Nanobody variants against the DegV protein DR_1986

The starting design is a nanobody that lays its CDR3 loop along a strand of its target, the DegV domain-containing protein DR_1986 from Deinococcus radiodurans.

Target: MSIAIVTDSTSDLTPEHLAALGVTGVPLYVLFEGQLYQDGVQLSARQLVEGVRAGKAIPSTSQPSPAEFAQAYAQALEHADEVLSLHISGQLSGTVGSARLAAQEFGGRVTVVDTHTVTLGLGLQVLRAAELVRAGQSVPQIVQTLERVYPQADLRFTVDTLDFLRLNGRIGGASALLGGLLNIKPLLVVRGGRVDAGGRVRGQKKALADLAEHVRRYVSQHGGARVAFLATVGGEEDRAAVRAQLSDLHFQDMGDHEIGAVVTVHAGPGAVGVALEPLSA

Starting nanobody: EVKLVESGGGLVQPGGSLRLSCAASGFTFSRYLMGWYRQTPGKQRDLVADIRMGGDTKYGDSVKGRFTISRDNTKNTVYLQMNSLKPEDTAVYYCARGQQYYNILKGFDFDHWGQGTQVTVSS

Nothing here is measured: the structures and their effects on binding are computed, and are best read as plausible estimates. Numbering runs sequentially along each chain, with no antibody scheme.

The binder's Gln100, Tyr102 and Ile104 form backbone hydrogen bonds with the target strand at Val112 and Asp114. Binder Tyr101 and Asp109 meet target Arg100, while binder Tyr102, Ile104 and Leu105 rest against the target helix spanning Val143 to Tyr150. CDR1 and CDR2 make lighter contact. Each mutant is built on the best design so far, called the template, and compared with it.

1. What does R31L do in CDR1? It leaves the prediction about where it was, and the template stays. Leucine still touches target Gly107 and removes a positive charge near target Arg109, but gives up arginine's hydrogen bond to the Gly107 backbone. The relief and the loss may cancel.

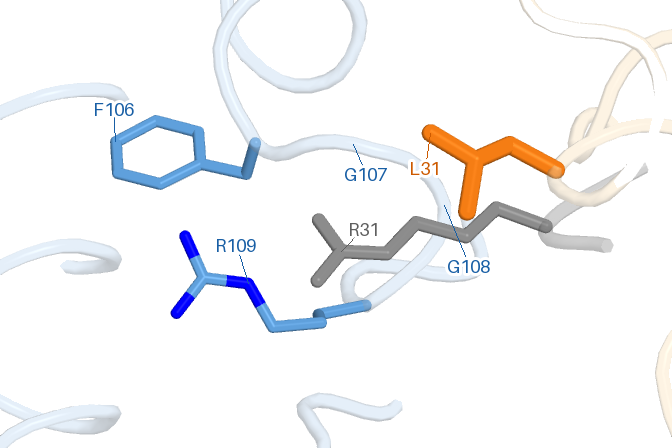
R31L, with the old side chain in gray, the new one in orange, and target Phe106, Gly107, Gly108 and Arg109 in blue. Each close-up shows one of several predicted models, with close polar atoms joined by dashes; some don't hold up in repeat predictions, and the text doesn't count them.

2. How does CDR3 take Q99N together with Y102M? The mutant comes out level in the prediction and is set aside. Asparagine loses the hydrogen bond to target Arg100, and methionine loses the one to target Glu147. Methionine keeps the backbone pairing and the packing on target Val113, Val143 and Glu147, however, and binder Arg52 gains a salt bridge to Glu147 that may compensate.

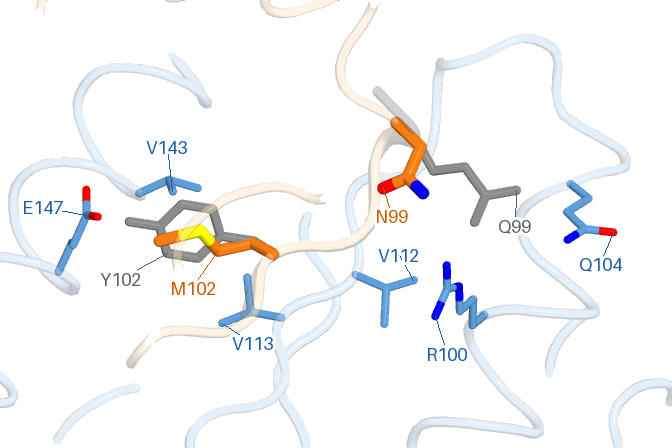
Q99N and Y102M with target Arg100, Val112, Val113, Val143 and Glu147.

3. What if G54E in CDR2 is paired with Q99S? The modelled interaction gets stronger, and this mutant becomes the template. Where glycine had no lasting contact, Glu54 hydrogen-bonds to target Ser138 and lies against Pro140 and Gln141. Ser99 only grazes target Arg100, while binder Tyr32 and Met53 gain contacts with target Gly108 and Pro140, respectively. The wider footprint is a likely reason, though neither swap can be credited alone.

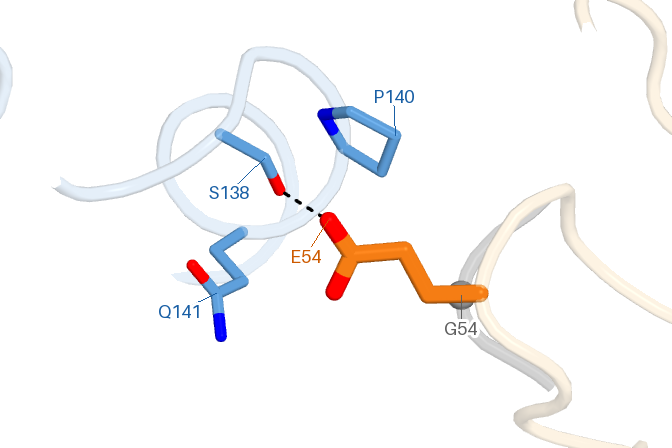
G54E near target Ser138, Pro140 and Gln141, with the old binder laid onto the new pose.

4. Does M53Q, a polar swap in CDR2, make a difference? Hardly any is predicted, so the template keeps methionine. Glutamine rests on target Pro140 as methionine does, and neighbouring contacts are both gained and lost. Either flexible side chain seems able to cover the proline.

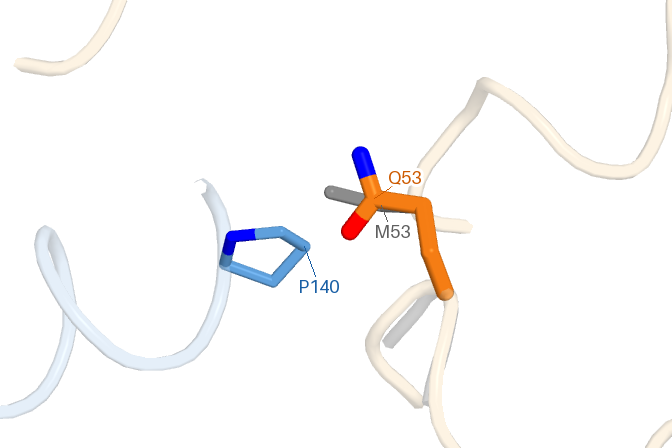
M53Q beside target Pro140.

5. What about a ring at that position, M53Y? The modelled interaction holds steady, and the swap is not kept. Tyrosine stays on target Pro140 and adds a hydrogen bond to target Glu82, but CDR1 loses its hydrogen bonds to the target backbone at Gly107 and Gly108. A local gain can apparently be offset elsewhere.

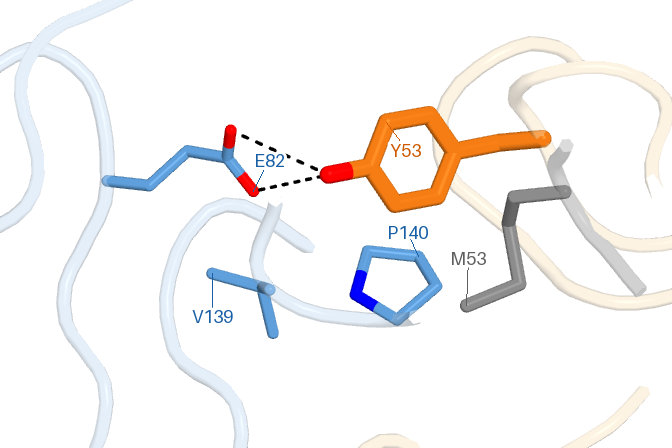
M53Y with target Glu82, Val139 and Pro140.

6. How does E54T, a shorter and uncharged side chain, compare? It ties with the template in the prediction, and Glu54 stays. Threonine keeps contact with target Pro140 but lets go of Ser138 and Gln141. This suggests that neither glutamate's charge nor its hydrogen bond is essential.

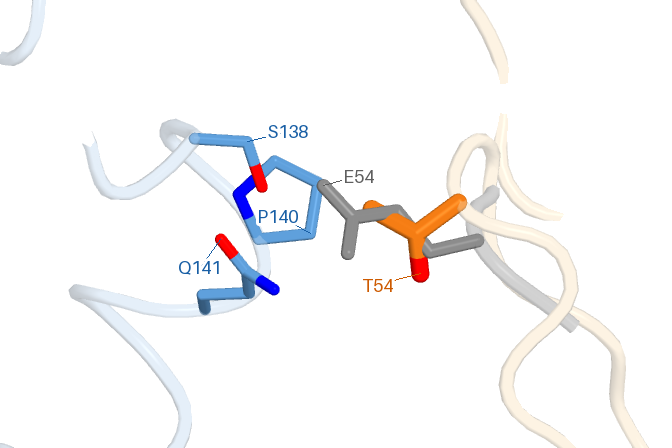
E54T with target Ser138, Pro140 and Gln141.

7. Where does M53W land? It comes out far ahead in the prediction and is the new template. Methionine packed only on target Pro140; tryptophan covers Val139 as well and hydrogen-bonds to target Glu82. Tyrosine reached Glu82 without a net benefit, so the broader ring's fit over the nonpolar valine and proline is the likelier explanation.

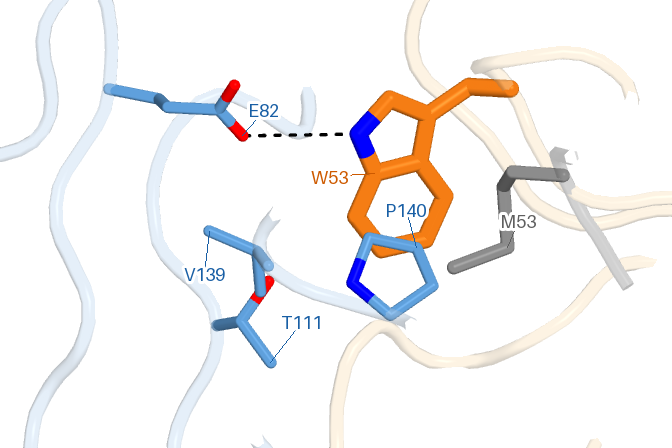
M53W with target Glu82, Thr111, Val139 and Pro140.

8. Back in CDR3, what follows from N103H? Predicted binding is much the same, and the template is unchanged. Histidine preserves asparagine's hydrogen bond to target His116 and adds packing against it, while binder Ile104 slips off target Glu147. The position seems to accept another polar partner for His116.

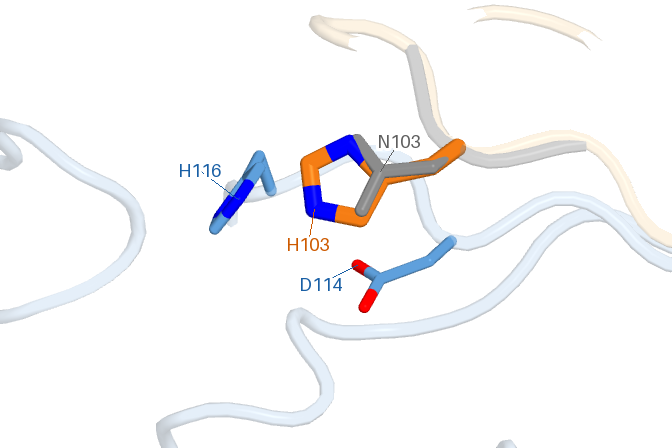
N103H beside target Asp114 and His116.

9. What happens when E54W and F108V arrive together? The modelled interaction gets much weaker, and both are dropped. In the template, Glu54 sits on target Ser138 and Pro140, and binder Phe108 on target Val143. The mutant cannot be placed reliably, so it offers no contacts to interpret. Crowding beside binder Trp53 or lost phenylalanine packing could each be responsible.

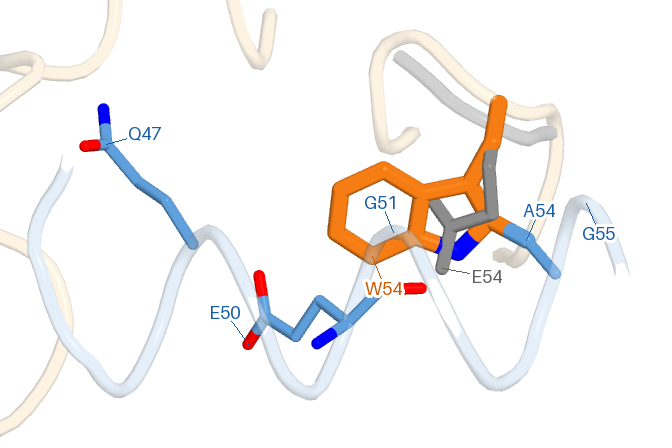
E54W with target Gln47, Glu50 and Ala54, the old binder laid onto the new pose.

10. How do D56L and N103Y fare as a pair? They come out far behind in the prediction, and the template stands. Binder position 56 only brushes the target before and after. Tyr103 leaves target His116 to lie on Asp114 and hydrogen-bond to Arg100, and binder Trp53 loses its bond to target Glu82. The bulky tyrosine may shift the binder, but a cost from Leu56 cannot be excluded.

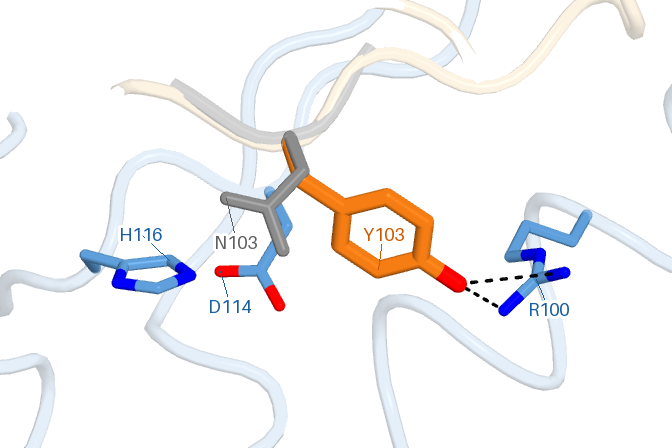
N103Y with target Arg100, Asp114 and His116.

11. What does the larger ring of Y101W bring? It brings a far weaker modelled interaction, so tyrosine stays. Binder Tyr101 fits against target Arg100, Val112 and Asp114, right beside the paired backbones. With tryptophan, no dependable binding arrangement emerges. The extra bulk plausibly keeps the loop from lying along the strand.

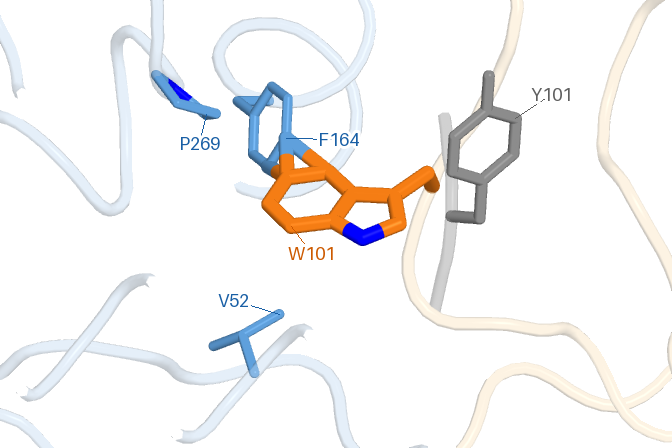
Y101W with target Val52, Phe164 and Pro269, the old binder laid onto the new pose.

12. And if R52T is combined with N103D? This mutant comes out ahead in the prediction and takes over as the template. Thr52 keeps arginine's contact with target Pro140. Asp103 retains the hydrogen bond to target His116 and adds packing there, despite sitting near the like-charged target Asp114. Meanwhile binder Arg31 trades its closeness to target Arg109 for a salt bridge with target Glu82, though binder Glu54 also nears that acid. The gains may outweigh the repulsions, but the two swaps' shares are unknown.

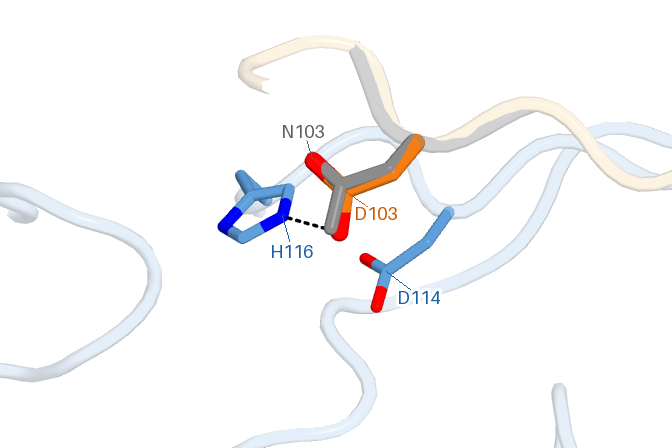
N103D beside target Asp114 and His116.

13. What comes of trimming one methylene with Q100N? The mutant falls far behind in the prediction and is discarded. Binder Gln100 touches target Gly108 and hydrogen-bonds to its backbone, while its own backbone pairs with target Val112. Asparagine may be too short to do the same, although the mutant's placement is too uncertain to show this.

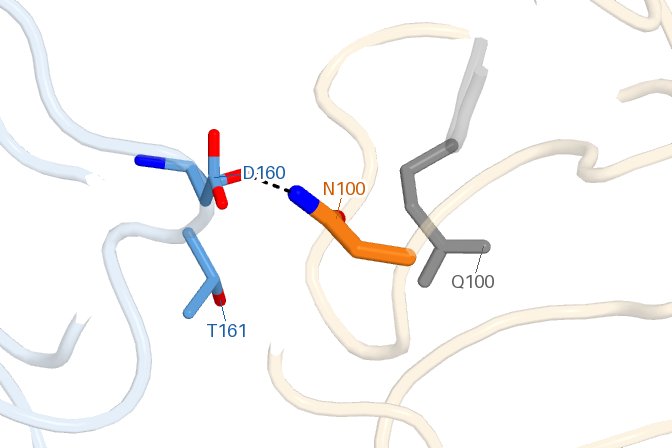
Q100N with target Asp160 and Thr161, the old binder laid onto the new pose.

14. What is the effect of removing a charge with D103T? The modelled interaction is about as strong as before, and Asp103 remains. Threonine avoids the repulsion from target Asp114 and packs on both it and His116. The side-chain hydrogen bond to His116 goes, as does binder Arg31's salt bridge, so the changes may balance. A negative charge does not appear necessary here.

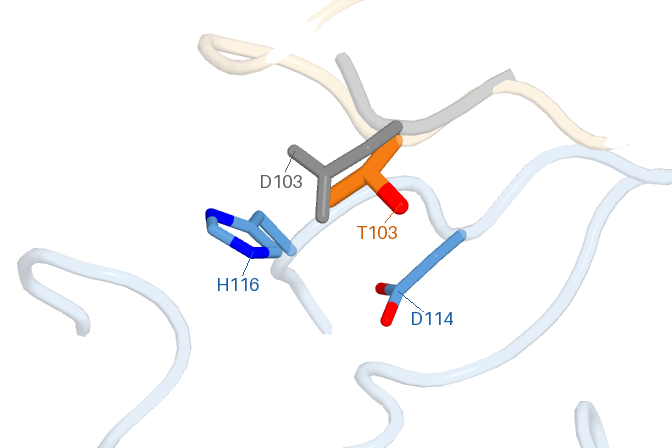
D103T beside target Asp114 and His116.

The best design overall is mutant 12, which carries R52T, M53W, G54E, Q99S and N103D. It comes out far ahead of the start in the prediction, with a confidently modelled interface.

Final nanobody: EVKLVESGGGLVQPGGSLRLSCAASGFTFSRYLMGWYRQTPGKQRDLVADITWEGDTKYGDSVKGRFTISRDNTKNTVYLQMNSLKPEDTAVYYCARGSQYYDILKGFDFDHWGQGTQVTVSS

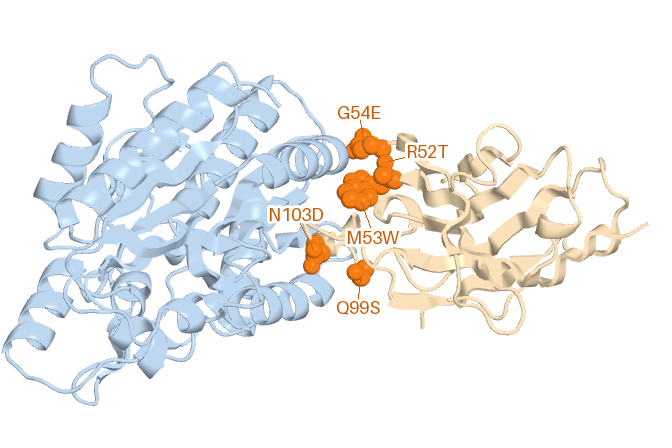
The whole final complex, with the target in pale blue, the binder in pale orange, and side chains that differ from the start as orange spheres.

What, then, does this target want from a binder? The predictions favor a CDR3 whose backbone pairs with target Val112 and Asp114, with glutamine at binder position 100 and tyrosine at 101. Nonpolar bulk at binder positions 102, 104, 105 and 108 covers the target helix from Val143 to Tyr150, and binder Asp109 pairs with target Arg100, though none of these is tested alone. Binder position 103 suits a small or medium polar side chain facing target His116.

In CDR2, the clearest predicted preference is tryptophan at 53, covering target Val139 and Pro140 and reaching Glu82, while glutamate or threonine serves at binder position 54. The predictions argue against shortening binder Gln100 or enlarging Tyr101, and against the pairs E54W with F108V and D56L with N103Y. They favor a large ring where there is nonpolar surface to cover, and a close match in size along the paired strand.